User: My target is bS6, a protein of the small subunit of the bacterial ribosome.

Its sequence is MKQNLYETIIIIDPQLDQEKIEELVNKIQKIITDSGGSIRKVDQWGKKRMAYEIKKKQYGYYIYFFYESDGSVIDAIGKDFRLNEFILRDLTVKLDMKAVRQMEKGKIVDFRKFGRMNQNRMHRANA

My starting minibinder is QESLKRELFEILFELMDKYKLSDEQIQAIYQMFREVIYAHEIGGYSEEEAIEVFEEKVEEFLQ

In silico complex, binder last:
Amino acid sequence: MKQNLYETIIIIDPQLDQEKIEELVNKIQKIITDSGGSIRKVDQWGKKRMAYEIKKKQYGYYIYFFYESDGSVIDAIGKDFRLNEFILRDLTVKLDMKAVRQMEKGKIVDFRKFGRMNQNRMHRANA
Amino acid sequence: QESLKRELFEILFELMDKYKLSDEQIQAIYQMFREVIYAHEIGGYSEEEAIEVFEEKVEEFLQ
Repeated sequence: MKQNLYETIIIIDPQLDQEKIEELVNKIQKIITDSGGSIRKVDQWGKKRMAYEIKKKQYGYYIYFFYESDGSVIDAIGKDFRLNEFILRDLTVKLDMKAVRQMEKGKIVDFRKFGRMNQNRMHRANA
Repeated sequence: QESLKRELFEILFELMDKYKLSDEQIQAIYQMFREVIYAHEIGGYSEEEAIEVFEEKVEEFLQ
């Protein structure tokens, strides 16, 4: 079975206590492992002010998952996230293994094609 | 520290709300995300530079 690398970020209700946070984390890990995947990293990034309100909340609790799985995990995890009232936002993205291997060999190209930051960068950052 | 990665995900969430991005567009933008993260990790860009480069790449891509 072909395995892919995924990153999943969720933003949850910042008022959840730690016990419920751990229950949610464990549930998500179980969905991944039940799909035949394996967890590489789970980081709780904690409470942070969001750029804009989500469901009338300005703060969210951020949790990051890095894991291997086949593509079936996308539907499984997405379905669970849509049913969980405590999850304010979620995103799952697949790592491009070709690009990962190139980065590990020191072959990142894009920054040189942009050149050094110029005046346009300054104008954008201030907008 | 994961602060840069969190900020880049925030930008991606905003883009998804602002634009009706396809899965393919999200993956392309995510590749740009990974490239700037790596450049920061190897010391080529500060966090601020990585964010600015990411925003510039995305804007060019979406035009």

Where does it sit?

Reply: Binder helix 1 lies across the target's sheet, over I9, I11, W45, Y62 and L91. Helix 2 meets the target's E7, V93 and M103, and helix 3 reaches its F114 and M117. All structures and outcomes here are computed predictions, not assay measurements.

User: Does Y30->M/F33->Y/E35->I bind better or worse than the starting design?

Reply: Worse, by prediction, and no reliable pose emerges. Binder Y30 hydrogen-bonds to the target's E7 and rests against its V93 and L95, while F33 and E35 contribute little contact. Methionine cannot replace that hydroxyl, a plausible cause, though the mutations are not separated. The starting design remains the parent sequence.

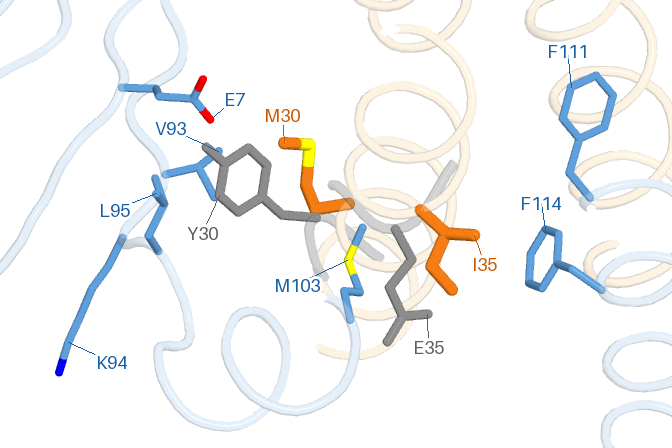
Y30->M and E35->I near target E7, V93 and M103, with old side chains gray, new ones orange and target residues blue. Throughout, dashed lines are the polar contacts of just the one model drawn; only those that persist from model to model count as bonds in the text.

User: Is complex formation favoured or disfavoured by F9->Y/Y45->W?

Reply: Strongly disfavoured in the prediction, leaving the pose uncertain. In the parent, binder F9 sits among the target's I9, W45 and L91, and binder Y45 touches target F111. Burying a hydroxyl in F9's greasy surroundings may be costly, but either mutation could be responsible.

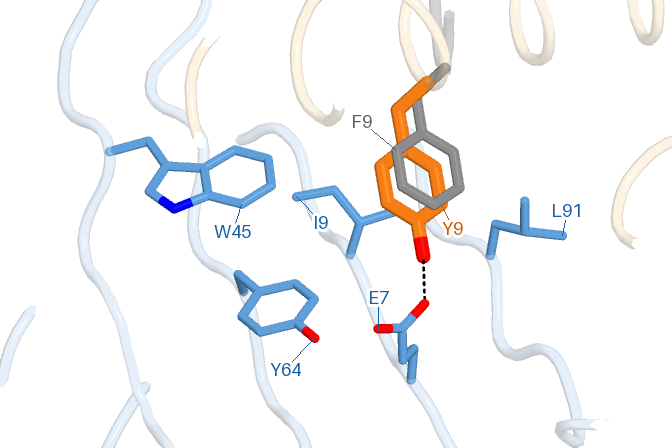
F9->Y beside target I9, W45 and L91.

User: Does Q31->N/Y38->R/E52->D make it a weaker binder?

Reply: No, predicted binding is about unchanged, so the parent stays. Binder R38 keeps tyrosine's contact with target M103 and adds a salt bridge to target E104. The shorter D52 loses target M117, and N31 stays peripheral. Gain and loss may cancel.

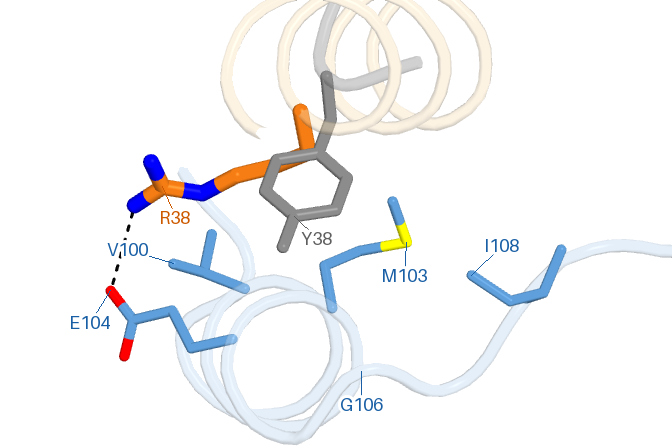
Y38->R near target M103 and E104.

User: I only have budget for improvements. Does F13->Y/Y30->K/E56->Q qualify?

Reply: It doesn't; predicted binding falls sharply, with no dependable pose. Binder F13 nestles against the target's I9, I11 and L91, where a hydroxyl may fit poorly. Lysine at 30 could pair with target E7 but lacks tyrosine's ring. Binder E56 only grazes the target, making the first two mutations likelier suspects.

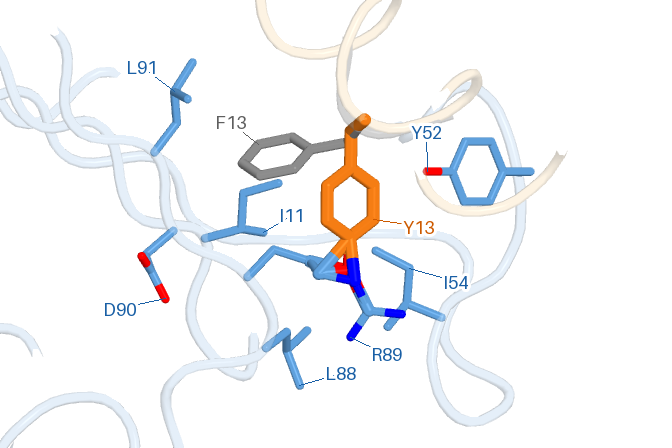
F13->Y near target I11, R89 and L91.

User: Is K5->E/Q27->M/Y45->F/V53->E better or worse than the parent sequence?

Reply: Far worse in the model, which cannot settle on a pose. Binder K5 forms a salt bridge with target E7, so glutamate would probably be repelled. E53 puts charge where valine meets the target's F114 and M117. The binder's light Q27 contacts and its Y45 contact with target F111 are also at stake.

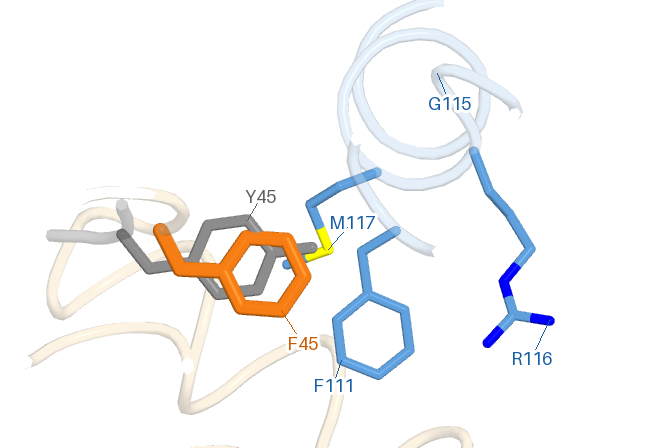
Y45->F near target F111 and M117.

User: Does E10->R/Q27->W/E52->Q favour the complex?

Reply: No, it is predicted to be heavily disfavoured, and its placement is unreliable. In the parent, binder E10 hydrogen-bonds to target Y62, Q27 brushes target V93 and K94, and E52 touches target M117. Arginine might be repelled by the target's nearby K48, or tryptophan might crowd the strand; the contacts cannot say which.

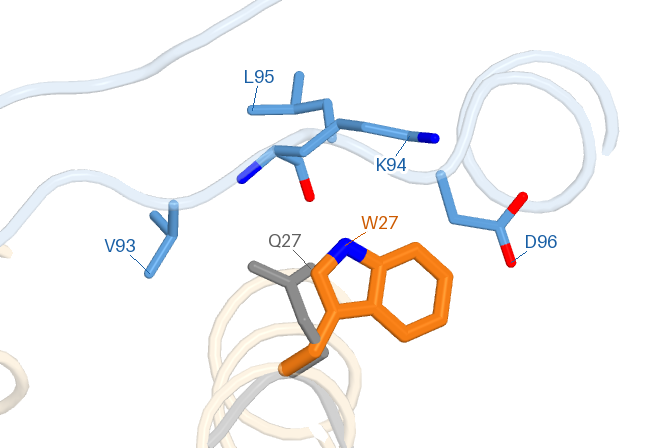
Q27->W near target V93 and K94, with the variant laid onto the earlier design's pose.

User: Does R6->K/M16->R/E35->Y/G43->E weaken binding?

Reply: No, the prediction is stronger binding, and this becomes the parent sequence. Binder K6 keeps contact with target W45 while escaping arginine's closeness to the positive target K48. R16 retains methionine's contact with target L91 and adds a hydrogen bond to the target's D90 backbone. Y35 lies against target M103, which glutamate hardly reached, and E43 skims target I108 and F111. Binder E10 loses its hydrogen bond to target Y62. Less repulsion and more packing may both help.

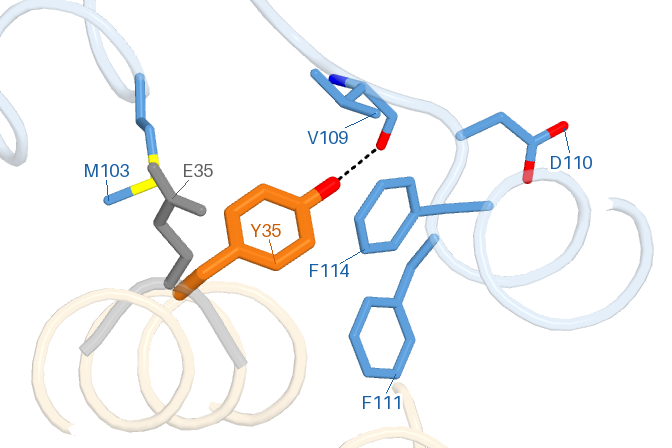
E35->Y near target M103 and F111.

User: Does E10->Q/E14->Y/I26->Y/Y38->W earn a place in my budget?

Reply: It doesn't; predicted binding is flat, and the parent stands. Binder Q10 trades a salt bridge with target K48 for a hydrogen bond to the target's R49 backbone. Y14 still touches target Y52, and Y26 gains a bond to the target's T92 backbone. W38 reaches target K107 but loses a bond to the target's M103 backbone. New contacts need not add up to a gain.

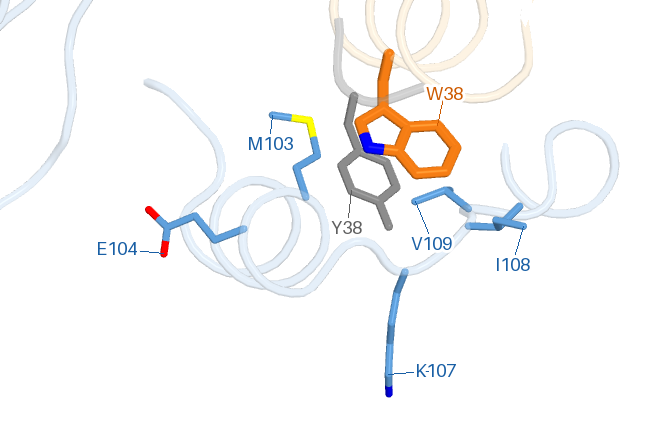
Y38->W near target M103, K107 and I108.

User: Would E14->A/Y30->V bind better or worse?

Reply: Worse, according to the prediction, with no trustworthy pose. Alanine trims the binder side chain that meets target Y52. Valine at 30 cannot hydrogen-bond to target E7 and offers less surface to target V93 and L95. Methionine, lysine and valine there all accompany losses, suggesting that tyrosine's ring and hydroxyl matter.

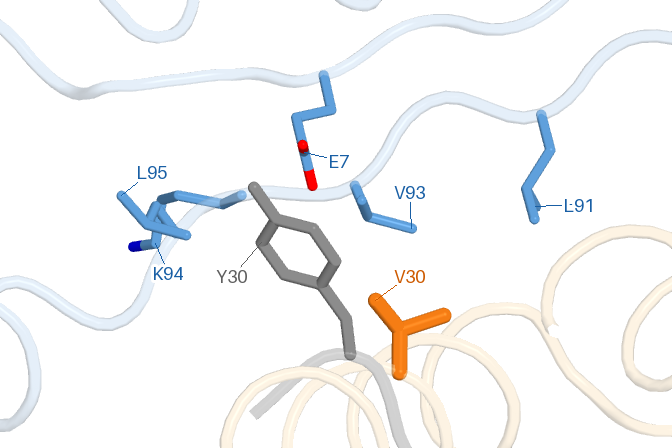
Y30->V near target E7, V93 and L95.

User: Is the complex favoured or disfavoured by Q27->E/E43->F/E56->D?

Reply: Greatly disfavoured, as modelled, and no clear pose forms. All three binder residues only skim the target: Q27 at V93 and K94, E43 at I108 and F111, and E56 at Q119. Such light contacts do not explain the drop.

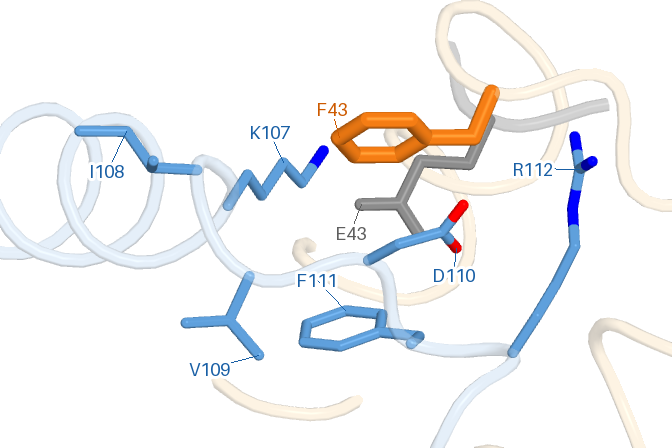
E43->F near target I108 and F111.

User: Is I26->L/A50->F a weaker binder?

Reply: Yes, much weaker by prediction, without a credible pose. Binder I26 sits at the fringe of target L91 and V93, and A50 at the fringe of target F111. A large ring replacing alanine could disturb the binder's own helix packing, but that is a guess.

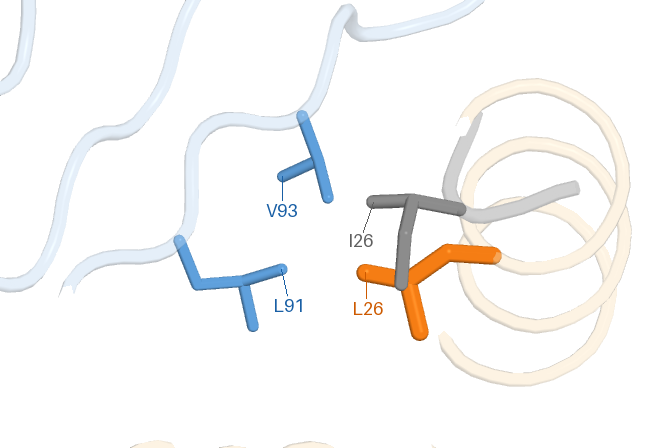
I26->L beside target L91 and V93.

User: Does F13->Y/I26->M/V36->I qualify as an improvement?

Reply: It doesn't; computed binding drops steeply and the pose is unresolved. Binder V36 touches target F111, and I26 is marginal. Both variants with tyrosine at 13 fare badly, consistent with the target's I9, I11 and L91 preferring a nonpolar partner, although neither isolates it.

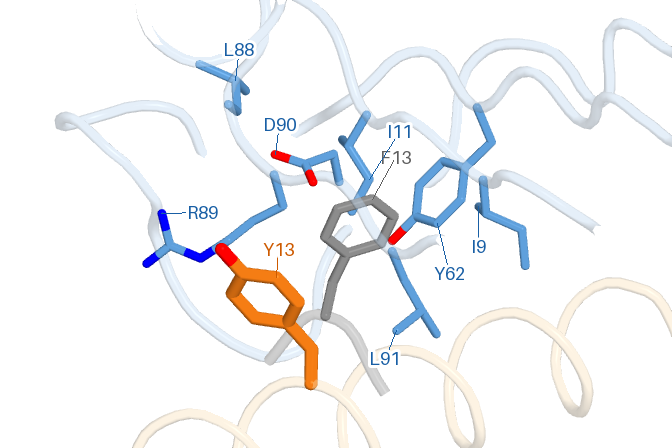
F13->Y near target I9, I11 and L91.

User: Is Q31->N/A39->M better or worse than the parent sequence?

Reply: Better; predicted binding improves, and both mutations carry forward. The pose shifts, bringing binder N31 against target V100, where glutamine only brushed target D96 and A99. M39 offers target F111 a longer nonpolar side chain than alanine. Q31->N also appears in an earlier neutral variant, so methionine or the pairing may matter, but neither is tested alone.

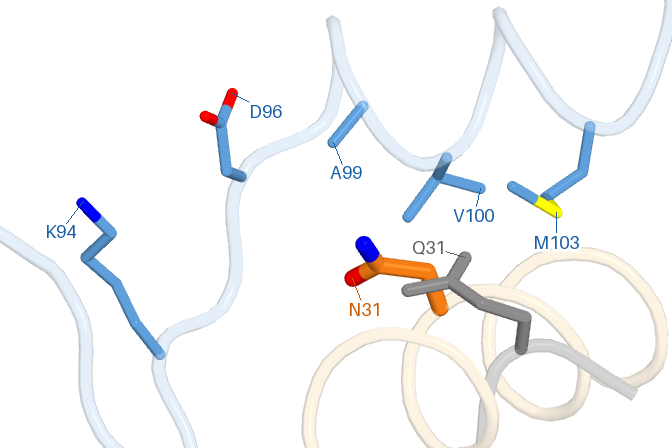
Q31->N near target D96, A99 and V100.

User: Does F9->Y/E47->D/E55->H favour or disfavour the complex?

Reply: It disfavours it in the prediction, so the parent stays. Binder Y9 gains a hydrogen bond to target E7, but the pose shifts and the ring loses target L91 and V93. Binder positions 47 and 55 make no lasting contact before or after. With the earlier F9->Y loss, this suggests that the hydroxyl costs more than it earns.

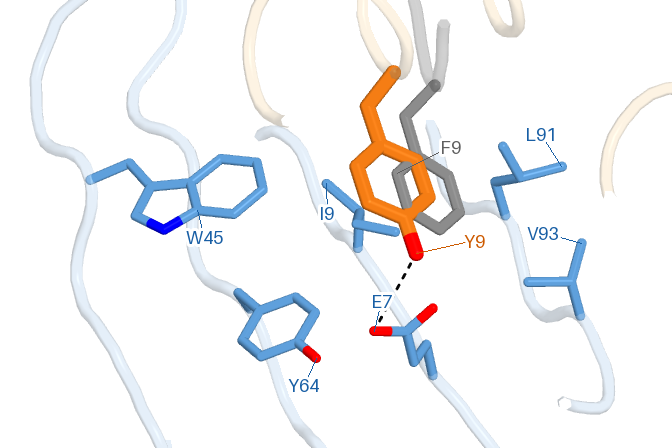
F9->Y near target E7, L91 and V93.

User: Does E10->P/F13->I/Y45->W weaken the binder?

Reply: No, it is predicted to bind more strongly, and it is the new parent. Binder P10 keeps contact with target Y62 but gives up the salt bridge to target K48. I13 still meets the target's I9, I11, R89 and L91, so this position apparently needs no ring. Binder W45 loses tyrosine's bond to the target's F111 backbone. Elsewhere, binder F9 exchanges target L91 for Y64, and D17 settles against target R89. Helix 1 may seat better, though the contacts do not clearly explain the gain. Y45->W also appears in an earlier large loss, which now points more toward its companion, F9->Y.

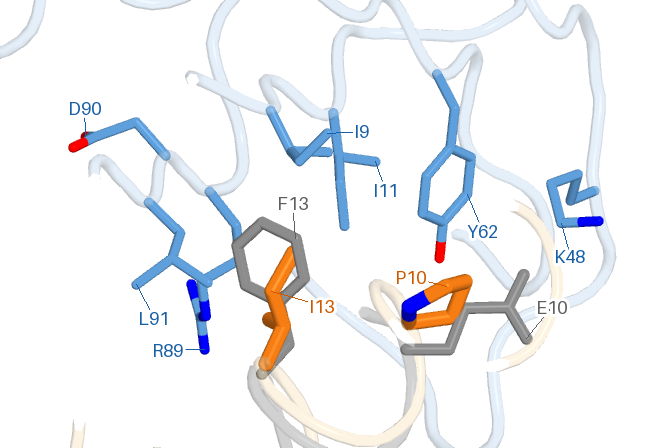
F13->I and E10->P near target I9, I11, Y62 and L91.

User: Is Q1->S/E2->M/I26->V worth my budget?

Reply: It is; predicted binding goes up, and all three carry forward. Binder E2 pairs with target K41 but also sits near the negative target D43. Methionine drops both charge interactions and lies against the target's K41, W45 and Y64, plausibly a better match for those rings. The pose shifts, and binder F9 regains target L91. S1 stays free and V26 marginal, making M2 the likeliest contributor, though unproven.

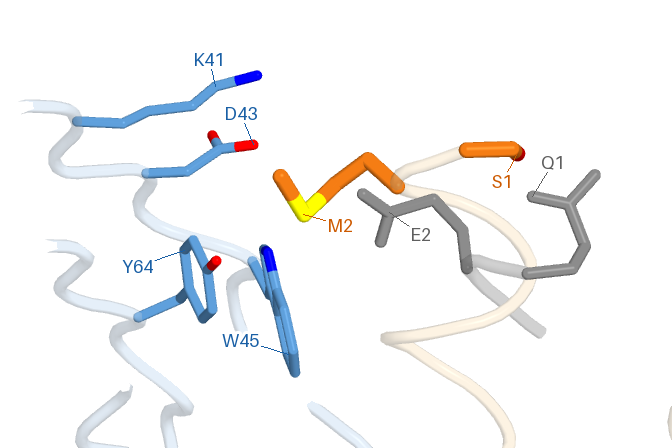
E2->M and Q1->S near target K41, D43, W45 and Y64.

User: Does R16->S/E24->Y/V58->N/L62->V bind better or worse?

Reply: Worse; predicted binding drops, and the parent is kept. Binder S16 hydrogen-bonds to target R89 and removes a like-charge pairing, but loses arginine's bond to the target's D90 backbone. V62 loses target M122, Y24 loses a faint touch on target F114, and N58 makes no steady contact. The pose shifts, and asparagine replacing valine might also unsettle helix 3.

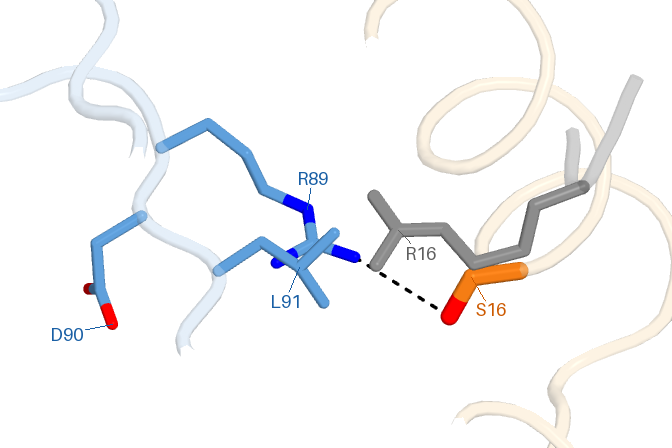
R16->S near target R89, D90 and L91.

User: Which design comes out best overall?

Reply: The parent sequence that Q1->S/E2->M/I26->V produces, predicted to bind far better than the start, with a confidently modelled interface.

Its sequence is SMSLKKELFPILIELRDKYKLSDEQVQAIYNMFRYVIYMHEIEGWSEEEAIEVFEEKVEEFLQ

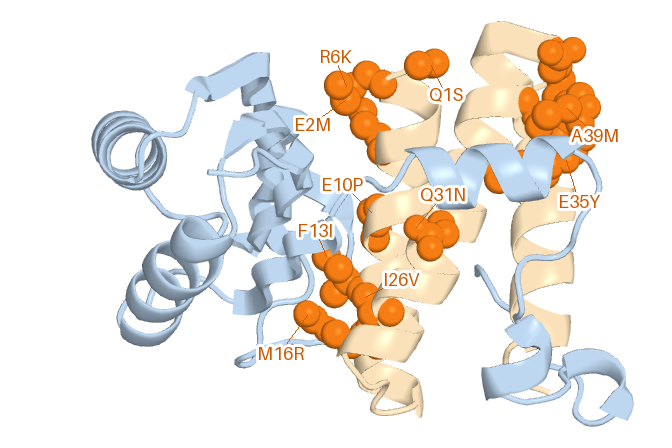
The final complex, with the target pale blue, the binder pale orange and side chains that differ from the start as orange spheres.

User: So what does this target want from a binder?

Reply: The predictions favor a nonpolar face on helix 1: methionine at binder position 2 against target W45 and Y64, phenylalanine at 9 over target I9 and L91, and isoleucine at 13 beside target I11. Around that face, they favor binder K5, Y30 and R34 engaging target E7, R16 reaching the target's D90 backbone, and D17 pairing with target R89 and Y52. Binder M32, Y35 and F61 supply nonpolar surface for the patch at target M103 and F111, while Y38 hydrogen-bonds to target E104.

They argue against tyrosine at binder positions 9 or 13, against replacing Y30 and, more tentatively, against negative charge at 5 or changes to Q27. Since mutations come in groups, each preference is an inference, firmest where several variants agree.